Interviewer: What is the target?

Designer: A carbonic anhydrase from Bacillaceae, possibly just one domain of it. The binder is a nanobody of 113 residues.

Interviewer: Here is the target sequence: MSNVVGSLTKKTIVISSINQDMQPLLPIITNRQEKDLLVLNSFGAVITQPYGCLIRNVILALYSENVDEIYLIGEKDRKVGSLDKEELLSKMKQAGVSQGTINTINYIDVVNHDVMDWLVGPSKVQDVMEKNKTFLKGHPFIPNDIPIHAYIADVDTGEYYSV

And here is the starting nanobody: EVQLVESGGGVVQPGGSLRLSCVASRINFSKTIFAWYRQTPGNQRDWLATIFNPDLARYADSVKGRFTVSRDNAKNTVYLQMNSLRPEDTALYYCRDQAYGYWGQGTLVTVSS

Where is the site?

Designer: It spans a helical stretch of the target, including Asp21, Pro24, Leu25 and Ile28, and a loop and strand from Val155 to Tyr160. Numbering is sequential along each chain, with no antibody scheme. All structures and outcomes here are computed predictions, and none is measured. Each trial modifies the best design so far, called the template.

Interviewer: The first trial is Lys31Ala, in the binder's CDR1. Is it predicted to strengthen binding?

Designer: Yes, and it becomes the template. Lysine and alanine both only graze target Ile28, so the contacts don't explain the gain.

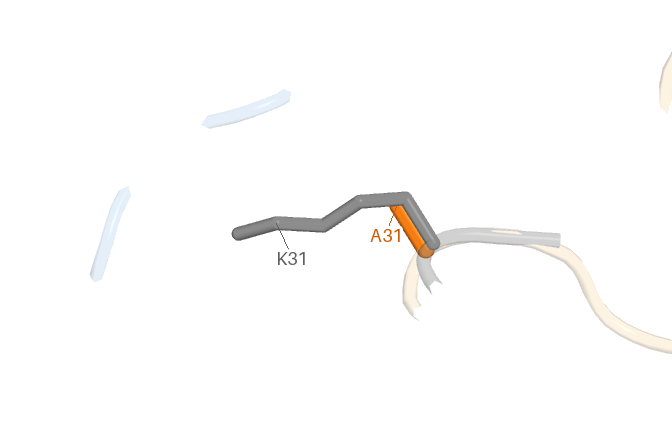
Lys31Ala, with no target residue near enough to draw; close-ups show old side chains in gray, new ones in orange and target residues in blue. These views use one predicted model apiece and draw its polar contacts as dashes; the text goes by what most predictions agree on, which may be fewer bonds.

Interviewer: Does Asn53Thr/Ala99Arg give better predicted affinity than the template?

Designer: Yes, and both carry forward. In CDR2, Thr53 brushes target Ile28, where asparagine had no steady contact. In CDR3, Arg99 lies against target Tyr160 as alanine did, perhaps offering the ring more surface. Binder Arg58 also settles against target Val155. Neither mutation can be credited alone.

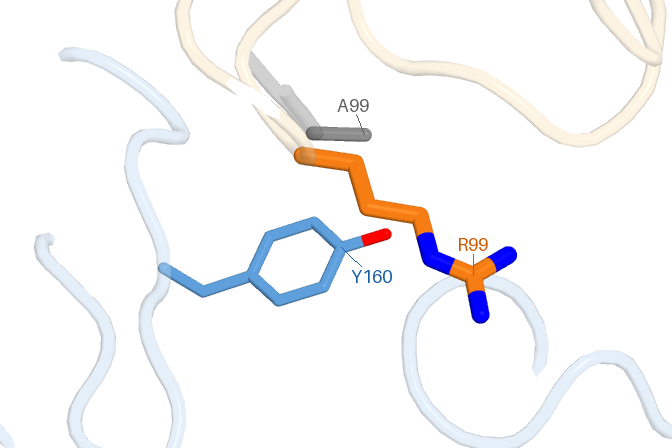
Ala99Arg beside target Tyr160.

Interviewer: Is Phe52Gln/Arg58Tyr, in CDR2, expected to gain affinity?

Designer: No, predicted affinity falls sharply, with no reliable placement on the target. In the template, Phe52 rests on target Leu25 and Gly158, while Arg58 hydrogen-bonds to the backbone of target Asp21 and Val155. Giving up both a hydrophobic ring and a charge near an aspartate may be too much.

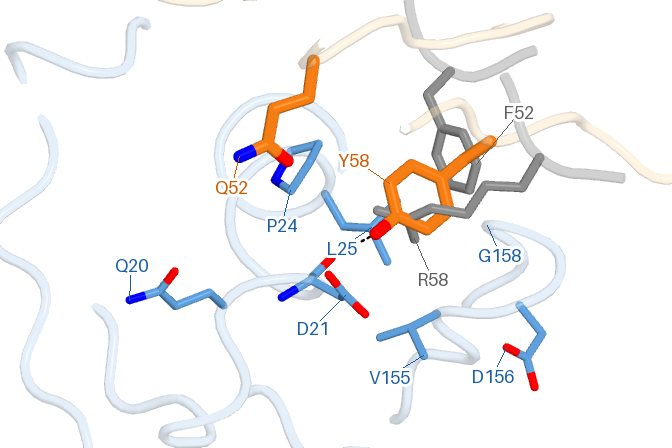
Phe52Gln/Arg58Tyr with target Asp21, Pro24, Leu25, Val155, Asp156 and Gly158.

Interviewer: How do the predictions rate Ala31Asn/Phe52Ala/Arg58His?

Designer: It hurts badly, again leaving the pose uncertain. Binder Ala31 only skims target Ile28 and Asn31, so I suspect the other mutations: alanine cannot cover target Leu25 as a ring does, and histidine is shorter than arginine and usually uncharged.

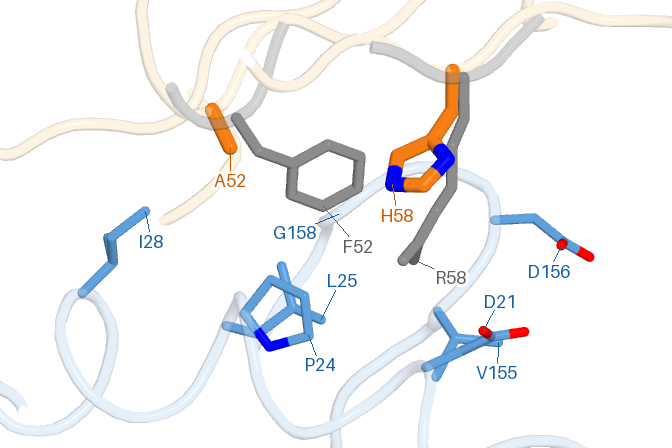
Phe52Ala/Arg58His with target Asp21, Leu25, Val155 and Gly158.

Interviewer: Is Arg58Lys alone likely to strengthen binding?

Designer: No, it probably weakens it, so the template stays. Lysine forms salt bridges with target Asp21 and Asp156 and keeps the backbone bond to Val155, but drops the one to Asp21. Binder Tyr37 gains a hydrogen bond to target Glu159, while binder Arg96 and Gln98 lose contacts with that glutamate and Ile33 leaves target Gly158. Those distant losses may outweigh the local gains.

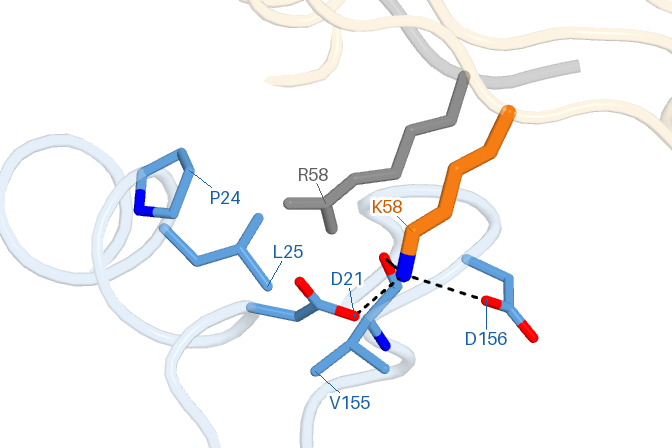
Arg58Lys with target Asp21, Val155 and Asp156.

Interviewer: Does Thr50Ala/Gln98Lys beat the template's predicted affinity?

Designer: No, it is far poorer, with no dependable pose. Thr50 in CDR2 and Gln98 in CDR3 both hydrogen-bond to the backbone of target Thr157. Alanine has no hydroxyl, and lysine differs from glutamine in reach and charge, so that anchoring is plausibly lost.

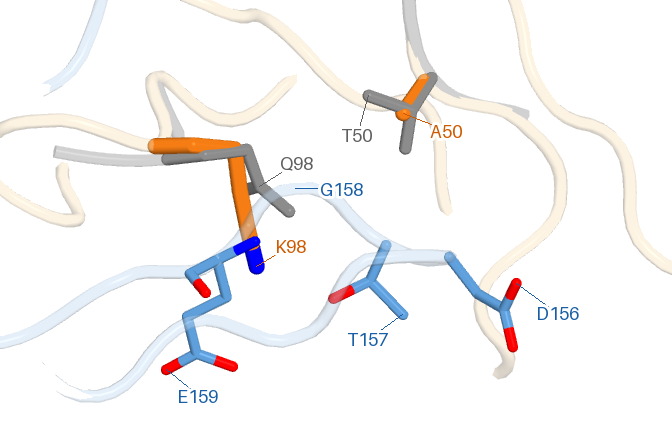
Thr50Ala/Gln98Lys laid onto the template's pose, with target Asp156, Thr157, Gly158 and Glu159.

Interviewer: Is Leu56Lys/Arg58Lys a predicted gain in affinity?

Designer: Yes, and it becomes the template. In CDR2, Lys56 trades leucine's contact with target Pro24 for a salt bridge to Asp21, while Lys58 pairs with Asp21 and Asp156. Binder Phe52 extends to target Pro24 and Asp156, and Tyr37 bonds to Glu159, although Arg96 and Ile33 again lose contacts. Since Arg58Lys alone fared worse, Lys56 makes the difference in this pairing, probably by adding charge beside the acidic patch.

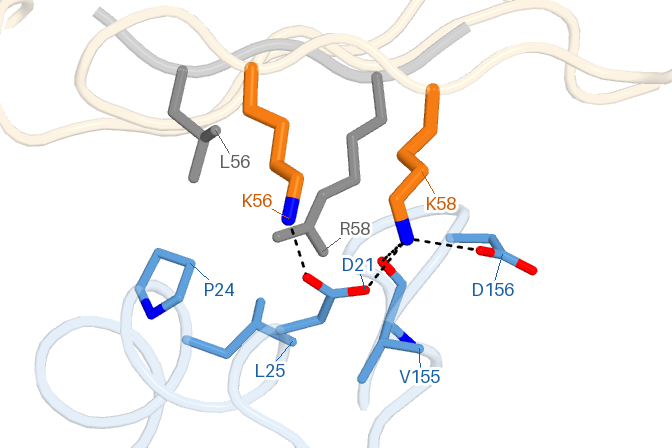
Leu56Lys/Arg58Lys with target Asp21, Pro24, Val155 and Asp156.

Interviewer: What is the predicted effect of Thr32Asp/Ala57Gln/Gly101Gln?

Designer: It helps, and all three enter the template. Position 32 in CDR1 still just grazes target Ile28, and position 57 in CDR2 still has no steady contact. In CDR3, Gln101 lies against target Tyr160 and hydrogen-bonds to its backbone, where glycine made no lasting contact. Binder Gln98 also gains a backbone bond with Tyr160, and Arg99 bonds to the backbone of target Pro27. Gln101 is the likeliest contributor, though it isn't tested alone.

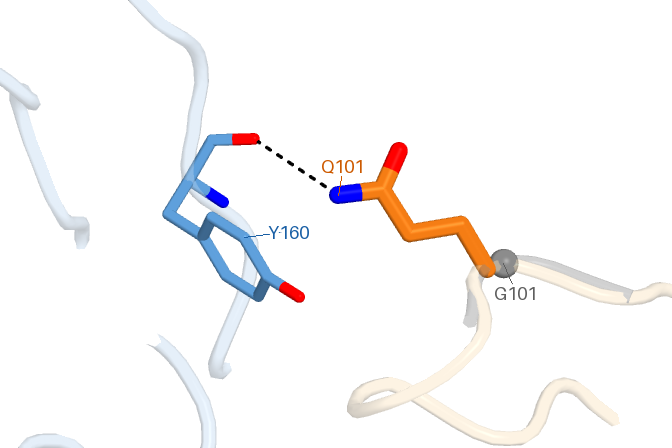
Gly101Gln beside target Tyr160.

Interviewer: Should we expect Ala35Val, in CDR1, to strengthen binding?

Designer: No, it probably weakens it greatly. Either side chain only brushes target Thr157. Binder Gln98 gains a bond to the backbone of target Gly158, but Gln101 loses its bond to Tyr160 and Phe52 leaves Asp156. The branched valine may nudge its neighbours out of position.

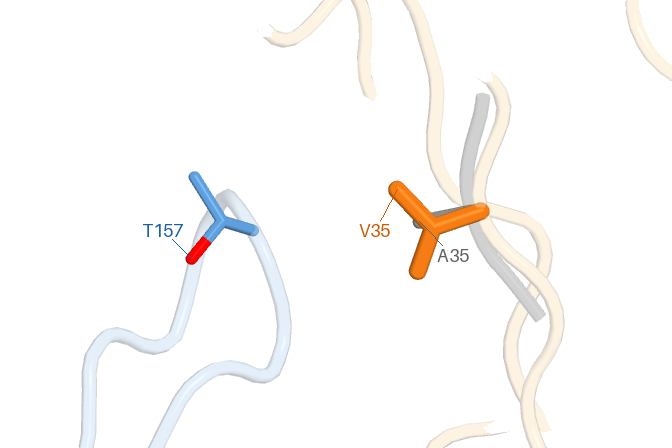
Ala35Val beside target Thr157.

Interviewer: Does Ile33Val/Phe52Lys improve on the template's modelled affinity?

Designer: No, it is much poorer. In CDR1, Val33 keeps target Ile28 but touches Leu25 instead of Pro24. Lys52 keeps target Pro24 and bonds to the backbone of Asp21 and Val155, yet gives up the ring's contacts with Leu25, Asp156 and Gly158. New hydrogen bonds apparently cannot replace that packing.

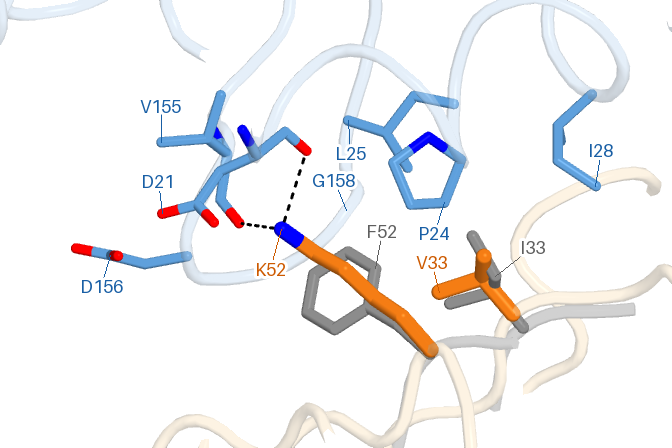
Ile33Val/Phe52Lys with target Asp21, Pro24, Leu25, Ile28, Val155 and Gly158.

Interviewer: Is Ala35Gly/Arg96Tyr computed to raise affinity?

Designer: No, it reduces it steeply, and no convincing pose emerges. In the template, Ala35 only skims target Thr157, and Arg96 in CDR3 only skims Glu159, so direct contacts explain little. Glycine might loosen the fold, or tyrosine might fit poorly near the glutamate.

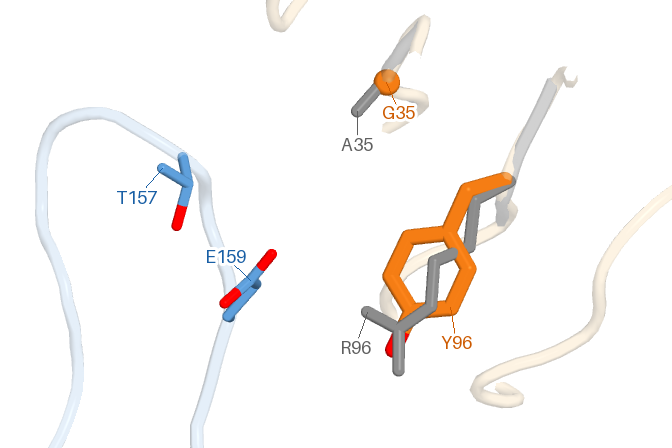
Ala35Gly/Arg96Tyr laid onto the template's pose, with target Thr157 and Glu159.

Interviewer: In the predictions, does Thr53Asn/Lys58Arg/Arg99Leu help, hurt or do neither?

Designer: It hurts. Asn53 loses a light touch on target Pro24, while Arg58 keeps lysine's salt bridges. Leu99 stays against target Ile28 and Asn31 but cannot make arginine's hydrogen bonds to Asn31 and the Pro27 backbone. Binder Phe52 also leaves target Asp156 and Gly158. The lost bonds are a plausible cause, though not an isolated one.

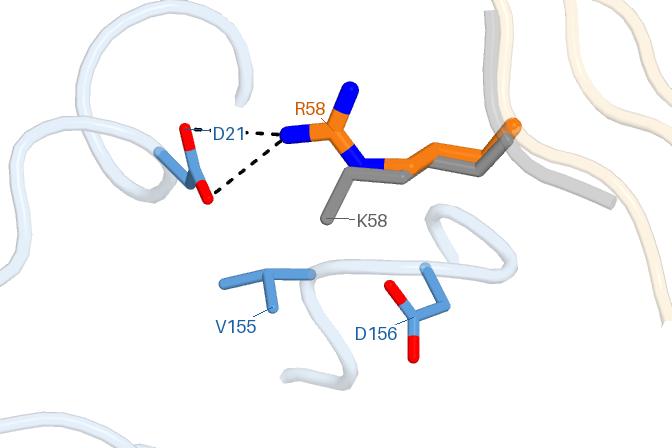
Lys58Arg with target Asp21, Val155 and Asp156.

Interviewer: Is Ile33Met likely to tighten binding?

Designer: No, it is predicted to weaken it considerably. Methionine keeps target Ile28 but swaps Pro24 for Leu25. Binder Phe52 loses target Leu25 and Asp156, and Gln98 loses its backbone bond with Tyr160. Valine made the same swap, which suggests that isoleucine's shape matters beyond its hydrophobicity.

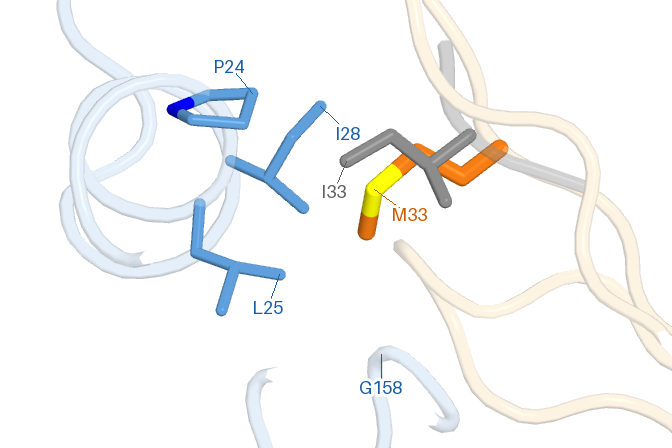
Ile33Met with target Pro24, Leu25, Ile28 and Gly158.

Interviewer: Does Thr50Tyr/Lys56Arg have better predicted affinity than the template?

Designer: No, far poorer, and its placement is uncertain. Arginine could in principle keep the salt bridge to target Asp21. Tyrosine is more suspect, since it puts a large ring where a small hydroxyl meets the backbone of target Thr157.

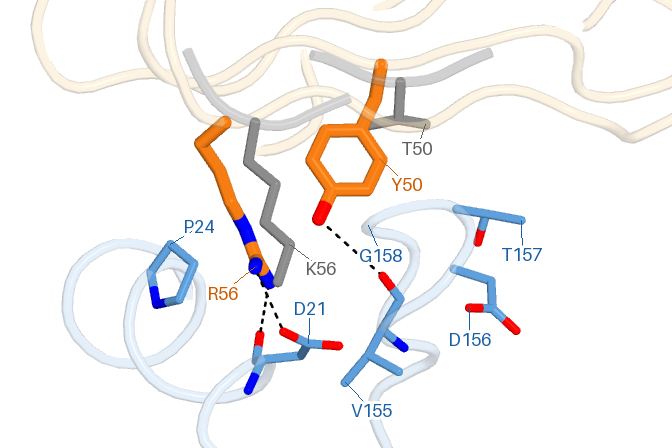
Thr50Tyr/Lys56Arg with target Asp21, Asp156, Thr157 and Gly158.

Interviewer: Is Gln98Ala expected to be a gain-of-affinity mutation?

Designer: No, predicted affinity drops. Alanine keeps the backbone bond with target Tyr160 but loses the bond to Thr157 and the contact with Gly158. Binder Phe52 and Tyr37 lose packing too, and new bonds from Thr50 to target Asp156 and from Arg96 to Glu159 don't compensate. The glutamine side chain seems to steady the surrounding interface.

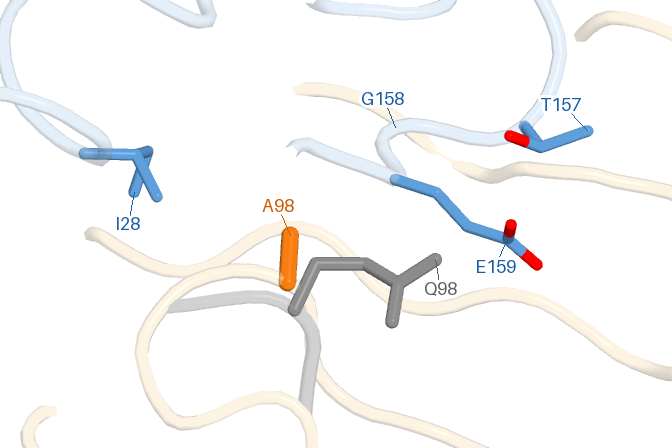
Gln98Ala with target Ile28, Thr157, Gly158 and Glu159.

Interviewer: How would you rate Thr53Ile/Arg99Ile from the predictions?

Designer: It hurts a great deal. Ile53 only brushes target Pro24 and Ile28. Ile99 retains target Ile28 and the backbone bond with Tyr160, but loses the hydrogen bonds to Pro27 and Asn31, while binder Phe52 leaves Asp156. As with leucine, this hints that position 99 benefits from a polar tip.

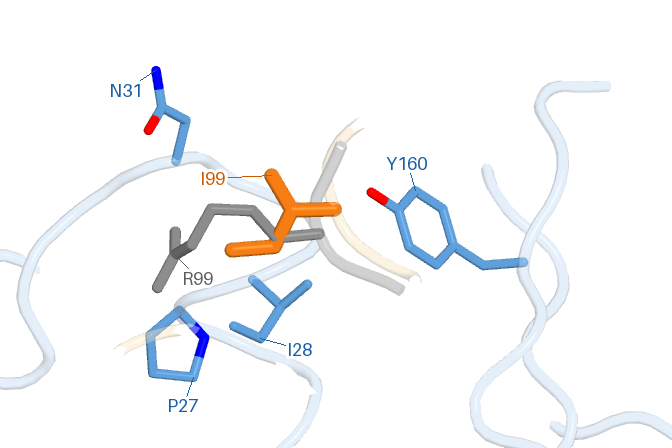
Arg99Ile with target Pro27, Ile28, Asn31 and Tyr160.

Interviewer: Is Thr50Tyr/Lys56Tyr likely to strengthen binding?

Designer: No, it probably weakens it severely, with no trustworthy pose. Tyr56 cannot form the salt bridge to target Asp21, and Tyr50 may again crowd target Thr157. Every replacement of Thr50 has fared badly, though always alongside another mutation.

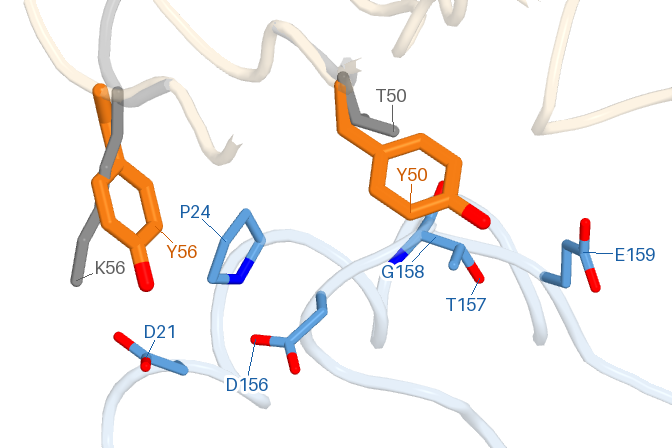
Thr50Tyr/Lys56Tyr laid onto the template's pose, with target Asp21, Pro24 and Thr157.

Interviewer: Does Thr53Val/Lys58Tyr/Arg99Lys offer better computed affinity than the template?

Designer: No, much poorer, and the binding position is unresolved. Thr53 has little contact to lose, but Tyr58 removes the charge that pairs with target Asp21 and Asp156. Lys99 stays positive, yet may not span target Pro27 and Asn31 as arginine does.

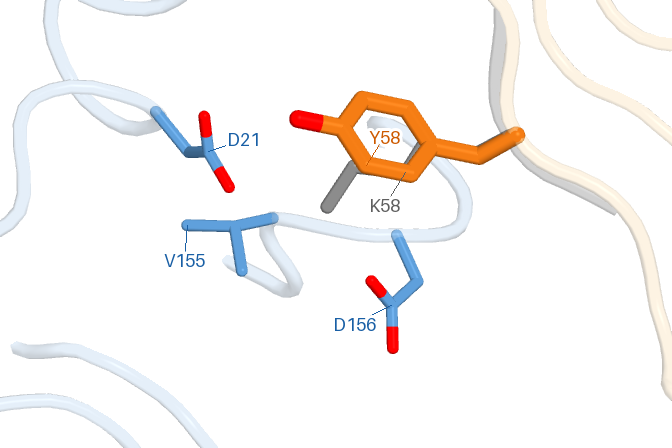
Lys58Tyr laid onto the template's pose, with target Asp21, Val155 and Asp156.

Interviewer: Which design comes out best overall?

Designer: The template from the eighth trial, carrying Lys31Ala/Thr32Asp/Asn53Thr/Leu56Lys/Ala57Gln/Arg58Lys/Ala99Arg/Gly101Gln. Its interface is modelled confidently, and it is predicted to bind far better than the start. Its sequence is: EVQLVESGGGVVQPGGSLRLSCVASRINFSADIFAWYRQTPGNQRDWLATIFTPDKQKYADSVKGRFTVSRDNAKNTVYLQMNSLRPEDTALYYCRDQRYQYWGQGTLVTVSS

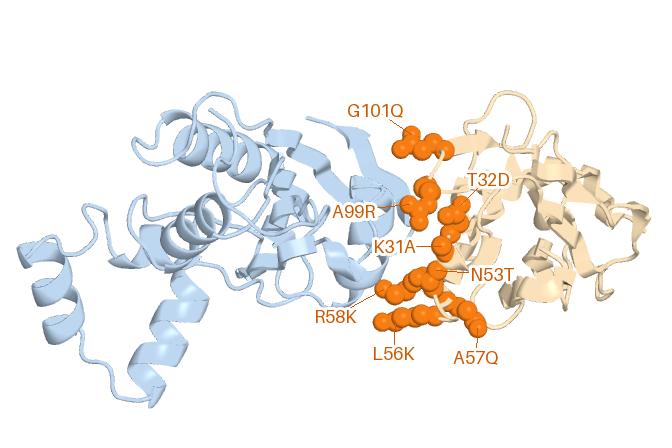
The final complex, with the target pale blue, the binder pale orange and side chains that differ from the start as orange spheres.

Interviewer: What does this target want from a binder?

Designer: The predictions favor a closely fitted hydrophobic centre, with binder Ile33 and Phe52 covering target Pro24, Leu25 and Ile28. Beside it they favor positive charge, with lysines together at binder positions 56 and 58 facing target Asp21 and Asp156.

Along the target's loop and strand, they favor hydrogen bonds to the backbone: binder Thr50 and Gln98 to Thr157, and Gln101 to Tyr160. Binder Arg99 reaches target Pro27 and Asn31, while framework Trp47 lies against target Asp156 and Thr157, and Tyr37 bonds to Glu159.

The clearest mutations to avoid, each tested alone, are Ile33Met, Ala35Val and Gln98Ala, along with Arg58Lys without Lys56. Combined mutations also argue, less directly, against replacing Thr50 or Phe52, removing the charge at 58, or putting a purely hydrophobic side chain at 99.